The target is YigI, a bacterial medium/long-chain acyl-CoA thioesterase, an enzyme that cleaves the thioester bond of acyl-coenzyme A molecules. The sequence modelled here may be one domain of it.

Target sequence: MSEQADALLAHGREVLASQPFSVLVGTELAALSPGRAELRLAIRPDLQQQYGFLHGGVVSYMADNALTYAGGAAMAAPVVTSEYKINYLRPAIGEMLIARAECLSRGRQQAVVRCDVFVLKDGEEKLCAVAQGTIARMGEGS

The site has two characters. One part is a helical surface near the start of the chain, where E3, Q4 and D6 offer polar and acidic groups beside the small or greasy A7, L8, A10 and H11. Next to it lies a small, mostly nonpolar patch made by G72, A74, M75, A76, A77 and P78. The other part is more polar and largely basic: R106, R108 and R137, with Q109 and the loop residues M138, G139 and E140.

The binder is a minibinder of 76 residues.

Starting binder sequence: NKLSKKERKKMQKEMLKLMRELVKQIKKTDDPKEKKKLLKELIALMFKFSAEFLADSDDDELFDQYDEIKDEVFNQ

A model of the two together, with the target as the first chain:
Amino acid sequence: MSEQADALLAHGREVLASQPFSVLVGTELAALSPGRAELRLAIRPDLQQQYGFLHGGVVSYMADNALTYAGGAAMAAPVVTSEYKINYLRPAIGEMLIARAECLSRGRQQAVVRCDVFVLKDGEEKLCAVAQGTIARMGEGS
Amino acid sequence: NKLSKKERKKMQKEMLKLMRELVKQIKKTDDPKEKKKLLKELIALMFKFSAEFLADSDDDELFDQYDEIKDEVFNQ
Repeated sequence: MSEQADALLAHGREVLASQPFSVLVGTELAALSPGRAELRLAIRPDLQQQYGFLHGGVVSYMADNALTYAGGAAMAAPVVTSEYKINYLRPAIGEMLIARAECLSRGRQQAVVRCDVFVLKDGEEKLCAVAQGTIARMGEGS
Repeated sequence: NKLSKKERKKMQKEMLKLMRELVKQIKKTDDPKEKKKLLKELIALMFKFSAEFLADSDDDELFDQYDEIKDEVFNQ
């Protein structure tokens, strides 16, 4: 509902603003709900690798961050990525990278989350990477 | 400076009580601005509770109580 969704999204955006690397890259949190997250990133020349498409590390970062947001919202908890795997399907060439994550299974101490990463070009989204990982509940002082 | 087992149980009960009181206030509040303020407070308490007491815990009843609060507010 709107107040609950607005509050969760606002919290997620505060966390994003506190991540120096996410601020450096220019990542935006477009949507957040329990078990679902969408991140967006405008593609810039200084994020590209030597062949003129987005560096694979940026794609991986977007997937990793989206996985943690979806898992954290599902568990209503601070979280860390335990592990994930990413498959790069095609070069990310376009104006914007979009990472959409969805929690597949929520346990007490961890969640299994998937993320599909798209590149937006000329109004059309094309899948450029897929990831799946384990997101773990993080303790204070652990 | 870790708390004793008894002190931790007391803190768990007090924080759960605080969270439940916030849920009651959220349900009674019709003003969207005030409701968002209360939800922000609840989210902060929930994240703190999770980090302090749920990480590495195998206490099924504690998780059930926490999940009940989460589901009541967020309809999961």

Its second helix and third helix, with the short loop between them, make the interface. On helix 2, L39 and I43 lay over the target's first helix, F47 reached H11 and the A76–P78 patch, and L54 sat against R137. In the loop, the backbones of D56 and S57 hydrogen-bonded to Q109. On helix 3, D60 and D64 paired with R108, and F63 lay against the same arginine. Every structure and every binding outcome described here was computed, and none was measured at the bench.

The first round made the substitution E52K, near the end of helix 2. Binding affinity following E52K was predicted to be higher, and the substitution was carried forward. In the starting design, E52 sat close to target E140, two negative charges side by side. K52 packed against E140 and formed a salt bridge with it. The likely reason is this swap of repulsion for attraction. The salt bridge between binder K36 and target D6 was lost in the same model, evidently without cancelling the gain.

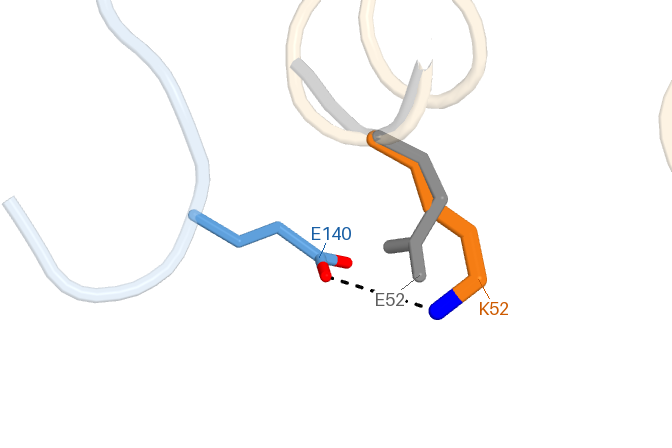
E52K on the binder, with target residue E140; the old side chain is gray, the new one orange and the target blue. Each close-up shows one of several predicted models, with close polar atoms joined by dashes; the text counts only contacts that most of the models share.

The next round paired L39F with A44P, both on helix 2. The two together were predicted to be favorable for binding, and both joined the parent sequence. L39 had packed on target E3, Q4 and A7; F39 kept E3 and Q4 but no longer touched A7. A44 had made no steady contact, whereas P44 packed on H11. Around them, K36 regained its salt bridge with D6, K40 gave up one with E14 to pack on A7, and F47 reached L8. More nonpolar surface against the first target helix may have helped, but the round can't say which of the two substitutions mattered.

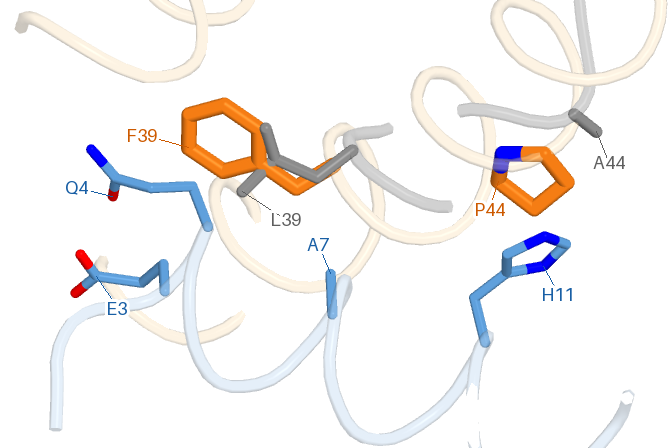
L39F and A44P on the binder, with target residues E3, Q4, A7 and H11.

A51G came next, trimming a methyl group from helix 2. Against the target, the A51G variant was predicted to perform on par with the running best, and the parent sequence stayed as it was. A51 packed on P78 and shared a backbone-to-backbone hydrogen bond with E140. G51 lost the first and kept the second. F47 also let go of P78, while the S50 side chain gained a hydrogen bond to the backbone of A76. The methyl group seems to contribute little here.

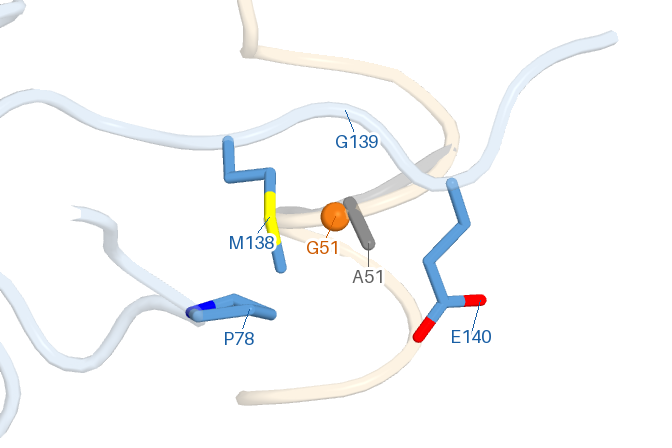
A51G on the binder, with target residues P78, M138, G139 and E140.

The following round combined F39Q on helix 2 with F74A on helix 3. The predicted effect on affinity was strongly detrimental, and neither was kept. F39 had packed on E3 and Q4; Q39 held only Q4. F74 had packed on L8 and P34, and A74 was left with no more than passing contact with S2 and Q4. K36 lost its salt bridge with D6, and the backbone of V73 lost its hydrogen bond to Q4. New hydrogen bonds from K70 and Q76 didn't make up for this. Two aromatic side chains went at once, which probably cost nonpolar contact, though their separate shares are unknown.

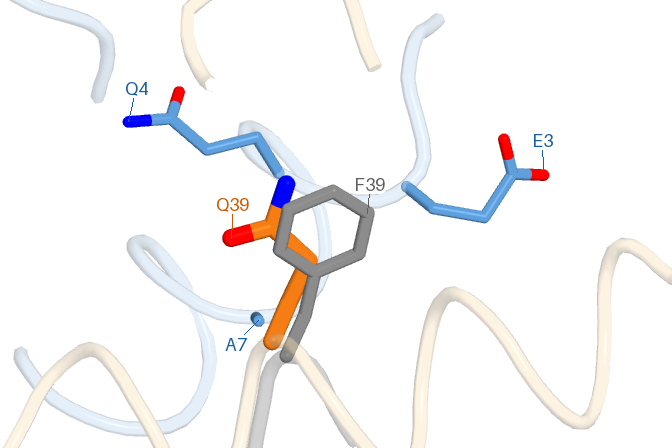
F39Q on the binder, with target residues E3, Q4 and A7.

M46I, on helix 2, exchanged a flexible side chain for a branched one. Affinity following M46I was predicted to be lower, so M46 was retained. Both side chains merely grazed target A76. Nearby, Y66 stopped packing on A76 and F74 started to. These shifts are small, and the contacts don't really account for the loss.

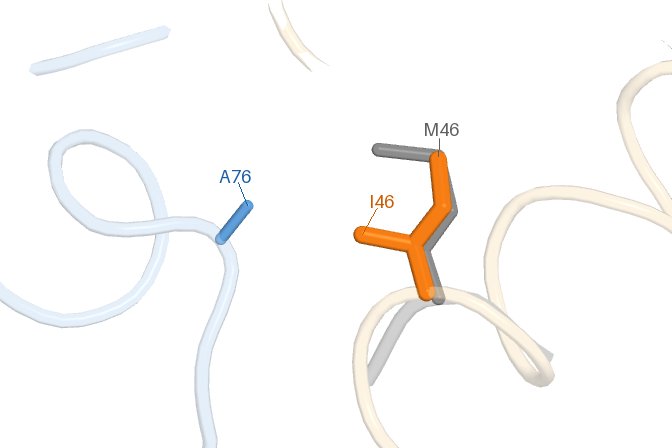
M46I on the binder, with target residue A76.

A51G then returned, this time together with Y66F on helix 3. The pair was predicted to be neutral for binding, and the parent sequence was unchanged. G51 again kept its backbone hydrogen bond with E140 and lost its packing on P78. Y66 had both packed on A76 and hydrogen-bonded to that residue's backbone through its hydroxyl; F66 kept only the packing. The side chains of S50 and K70 picked up hydrogen bonds to the backbones of A76 and A74, which may have offset the missing hydroxyl.

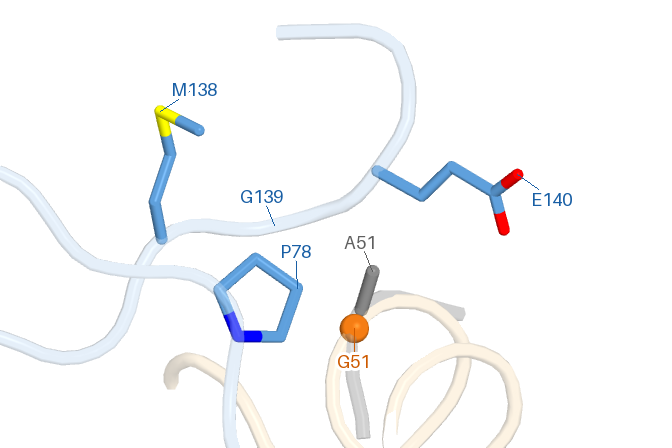
A51G on the binder, with target residues P78, M138, G139 and E140.

K36E reversed a charge on helix 2. Against the target, the K36E variant was predicted to perform on par with the running best, and it was not adopted. K36 packed on E3 and D6 and formed a salt bridge with D6. E36 packed on the same two residues but set a negative charge near D6. On charge alone one would expect a penalty, and none was predicted; the contacts don't explain why. Perhaps this position is too exposed for its charge to count for much.

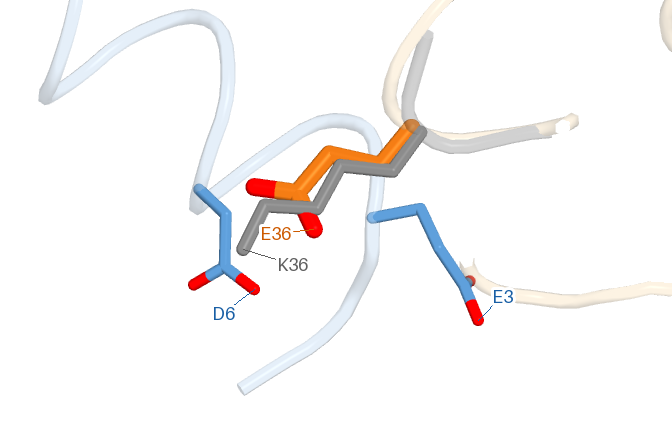
K36E on the binder, with target residues E3 and D6.

Two neighbors on helix 2 changed in the next round, I43L and P44E. The predicted effect on affinity was detrimental, and both were dropped. I43 had packed on Q4, A7, L8 and H11, but L43 kept only A7. P44 had packed on H11, and E44 made no steady contact. K40 recovered a salt bridge with E14, while F47 lost L8 and Y66 lost its packing on A76. The shrunken nonpolar contact is a reasonable explanation, but the blame can't be divided between the two substitutions.

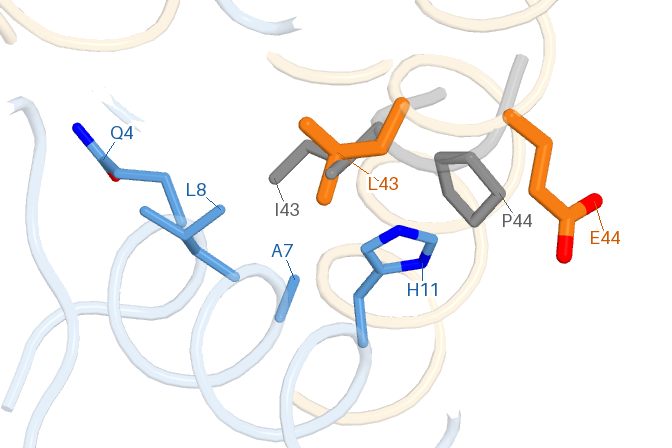
I43L and P44E on the binder, with target residues Q4, A7, L8 and H11.

Y66F was then tried alone. Affinity following Y66F was predicted to be essentially unchanged, and Y66 stayed in the parent sequence. As before, the phenylalanine packed on A76 without the hydrogen bond to its backbone. S50 and K70 again gained hydrogen bonds to the backbones of A76 and A74, and F47 lost its contact with P78. The aromatic ring appears to be sufficient at this position, with the hydroxyl optional.

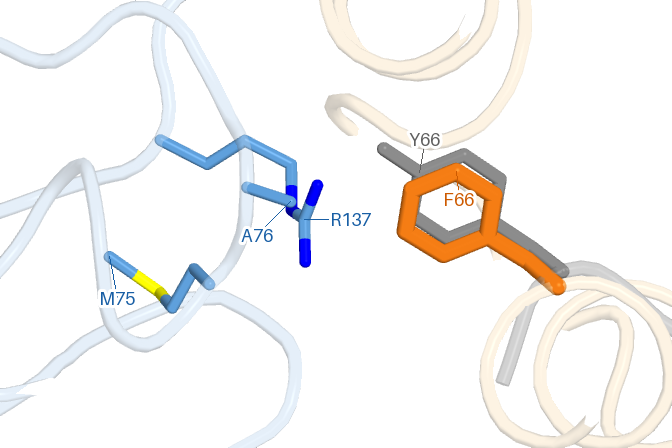
Y66F on the binder, with target residues M75, A76 and R137.

F63K replaced an aromatic ring on helix 3 with a positive charge. It was predicted to be strongly unfavorable for binding, and F63 was kept. Both side chains packed on target R108, but lysine brings a like charge to that arginine where phenylalanine offered a ring. The damage extended further: L54 lost its packing on R137 and its backbone hydrogen bond to Q109, and F47 lost P78. A new salt bridge between D67 and R108 didn't compensate. Charge repulsion probably contributed.

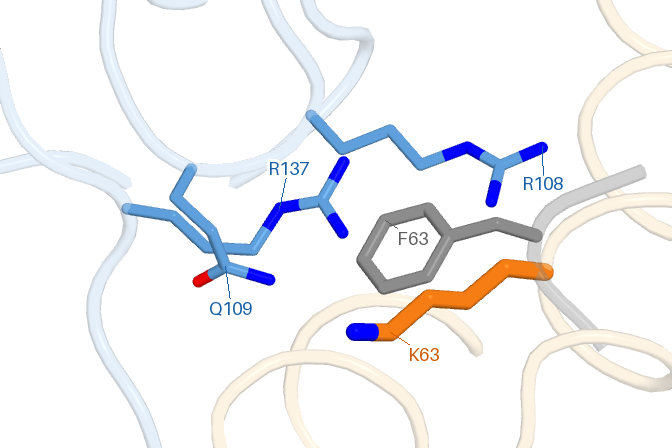
F63K on the binder, with target residues R108, Q109 and R137.

F47W put a larger aromatic on helix 2. Against the target, the F47W variant was predicted to perform on par with the running best, so F47 stayed. W47 kept every contact of the phenylalanine, to L8, H11, A76, A77 and P78, then added packing on A73 and a side-chain hydrogen bond to the backbone of A77. Those extras brought no predicted gain, which suggests that phenylalanine already covers most of what this patch offers.

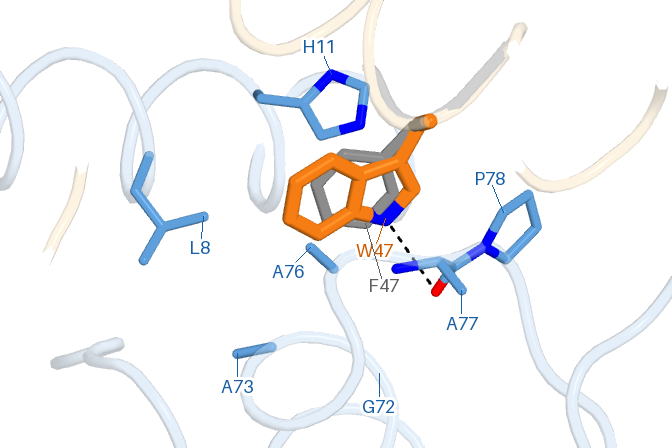
F47W on the binder, with target residues L8, H11, G72, A73, A76, A77 and P78.

The next round joined S50G, on helix 2, with S57N, in the loop. The predicted effect on affinity was severely detrimental, and both were rejected. In the parent sequence, S50 packed on A77 and its side chain hydrogen-bonded to R137, while the backbone of S57 hydrogen-bonded to Q109. With both residues changed, the model no longer placed either one reliably against the target, so there are no new contacts to interpret. Glycine can't supply the serine's side-chain hydrogen bond, but the roles of the two substitutions remain tangled.

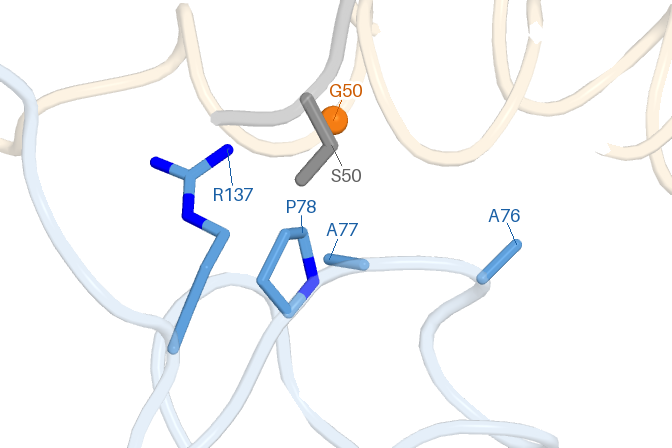
S50G on the binder, with target residues A76, A77, P78 and R137.

F63N tested a smaller, uncharged polar group on helix 3. Affinity following F63N was predicted to be lower, and F63 remained. N63 still packed on R108 and added a hydrogen bond to R137. In exchange, S50 lost its own hydrogen bond to R137, the backbone of L54 lost Q109, and F47 lost P78. Since asparagine carries no charge, repulsion can't be the whole story at this position; losing the aromatic ring beside R108 is the likelier common cause.

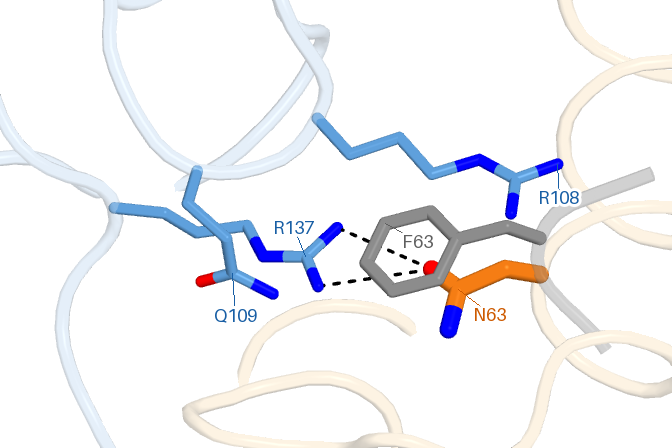
F63N on the binder, with target residues R108, Q109 and R137.

F47L returned to helix 2 with a nonpolar side chain lacking a ring. It was predicted to be unfavorable for binding and wasn't carried forward. L47 held H11, A77 and P78 but lost L8 and A76. K36 also lost E3 and its salt bridge with D6, although P32, F39 and A51 gained contacts of their own. With tryptophan tolerated here and leucine not, the broad face of an aromatic ring seems to be what this patch rewards.

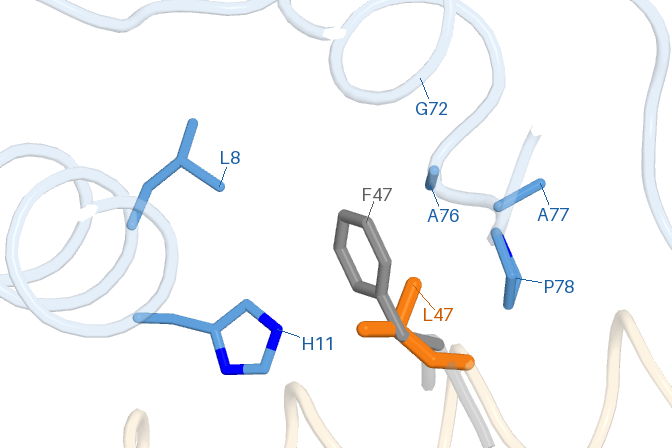
F47L on the binder, with target residues L8, H11, G72, A76, A77 and P78.

K52M removed the positive charge introduced in the opening round. Against the target, the K52M variant was predicted to perform worse than the running best, and K52 was retained. M52 still packed on E140 but could form no salt bridge. The backbone of D56 also lost its hydrogen bond to Q109, while D67 gained a salt bridge with R108. Because a side chain of similar length kept the packing and still fell short, the lysine's charge is probably the useful part.

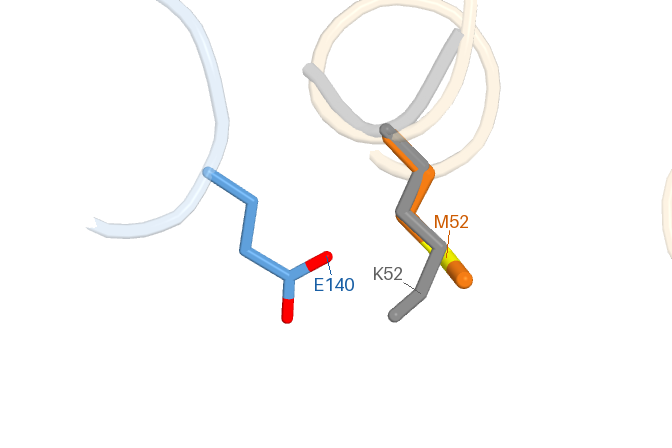
K52M on the binder, with target residue E140.

K36A cut the helix 2 lysine back to a methyl group. The predicted effect on affinity was nil, and the parent sequence stood. A36 kept packing on E3 but lost both the packing on D6 and the salt bridge with it. K70 gained a side-chain hydrogen bond to the backbone of A74. Together with the glutamate variant, this suggests that the salt bridge to D6 adds little.

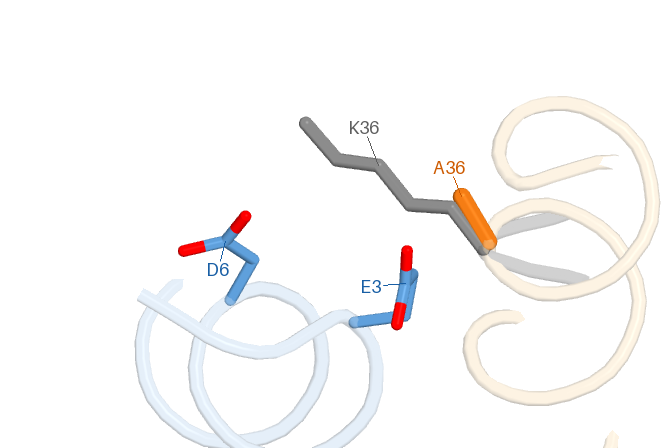
K36A on the binder, with target residues E3 and D6.

L54V shortened a side chain at the end of helix 2. Affinity following L54V was predicted to be lower, and L54 was kept. V54 showed the same contacts as leucine: packing on R137 and a backbone hydrogen bond to Q109. The listed contacts therefore don't explain the drop; a slightly poorer fit of the smaller side chain is possible, but unproven.

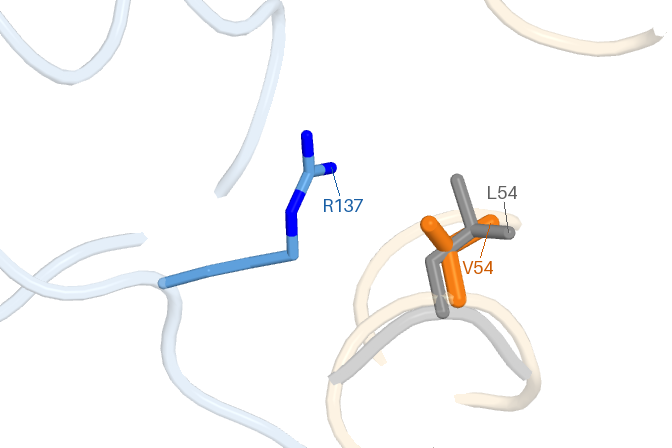
L54V on the binder, with target residue R137.

K40M exchanged a charged side chain on helix 2 for a nonpolar one. It was predicted to be neutral for binding, and K40 stayed. K40 packed on A7, and M40 packed on A7 and A10. K70 gained a hydrogen bond to the backbone of A74, while K36 lost its salt bridge with D6. The extra nonpolar contact was evidently too modest to change the prediction.

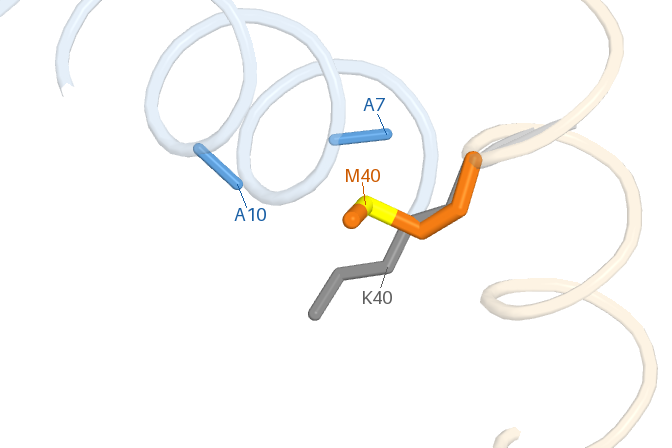
K40M on the binder, with target residues A7 and A10.

L54Y tried a bulky aromatic at the end of helix 2. Against the target, the L54Y variant was predicted to perform far worse than the running best, and it was discarded. Y54 packed on R137, M138 and G139, more residues than leucine had reached. Yet the backbone hydrogen bonds from L54, D56 and S57 to Q109 all disappeared, and A55 lost R137. Tyrosine's size probably disturbed the neighboring loop.

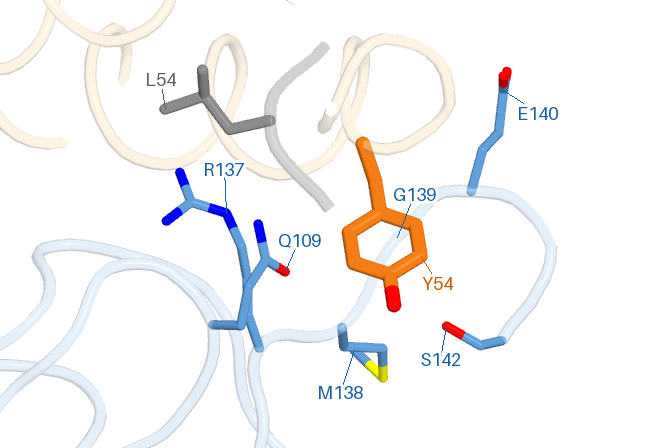
L54Y on the binder, with target residues Q109, R137, M138, G139, E140 and S142.

The best design overall is therefore the starting sequence with E52K, L39F and A44P, and it is predicted to bind far better than the start.

Final binder sequence: NKLSKKERKKMQKEMLKLMRELVKQIKKTDDPKEKKKLFKELIPLMFKFSAKFLADSDDDELFDQYDEIKDEVFNQ

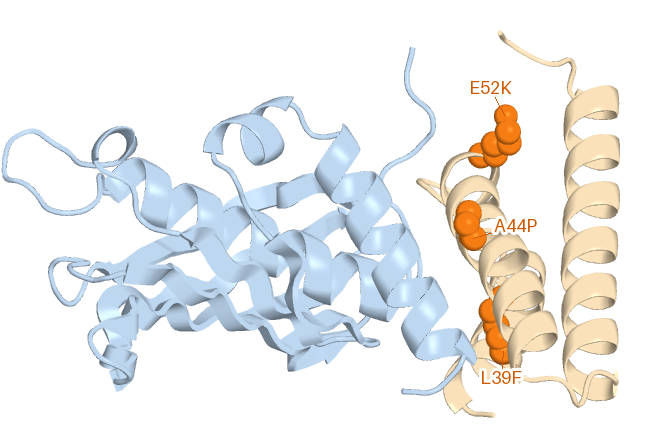
The whole final complex, with the target in pale blue, the binder in pale orange and the side chains that differ from the start as orange spheres.

What the predictions favor is a binder that meets each part of this site with matching chemistry. Facing the nonpolar patch around A76, A77 and P78, position 47 needs an aromatic: phenylalanine and tryptophan did equally well, and leucine fell short. Position 66 can be tyrosine or phenylalanine. Beside R108, position 63 wants its phenylalanine, since both lysine and asparagine cost affinity in the models, lysine more heavily.

At position 52, a positive charge opposite E140 is the clearest single lesson. Lysine outperformed both glutamate, which repels, and methionine, which packs without pairing. Position 54 favors leucine: valine was worse, and tyrosine much worse as the loop's hydrogen bonds to Q109 vanished. That loop is best left undisturbed.

Along the target's first helix, the evidence favors nonpolar side chains at 39, 43, 44 and 74, but more loosely, because those positions were only ever changed in pairs. The same doubt covers the serines at 50 and 57, which are safer kept. Methionine is preferred over isoleucine at 46, for no visible reason.

Other positions are forgiving. Lysine, glutamate and alanine were equivalent at 36, lysine and methionine at 40, and alanine and glycine at 51. These are places to adjust other properties of the binder, not places to look for affinity. The things to avoid are a negative charge near E140, a positive one against R108, and bulk at position 54. An added contact is no guarantee either: several variants gained one and were still predicted to bind no better, or worse.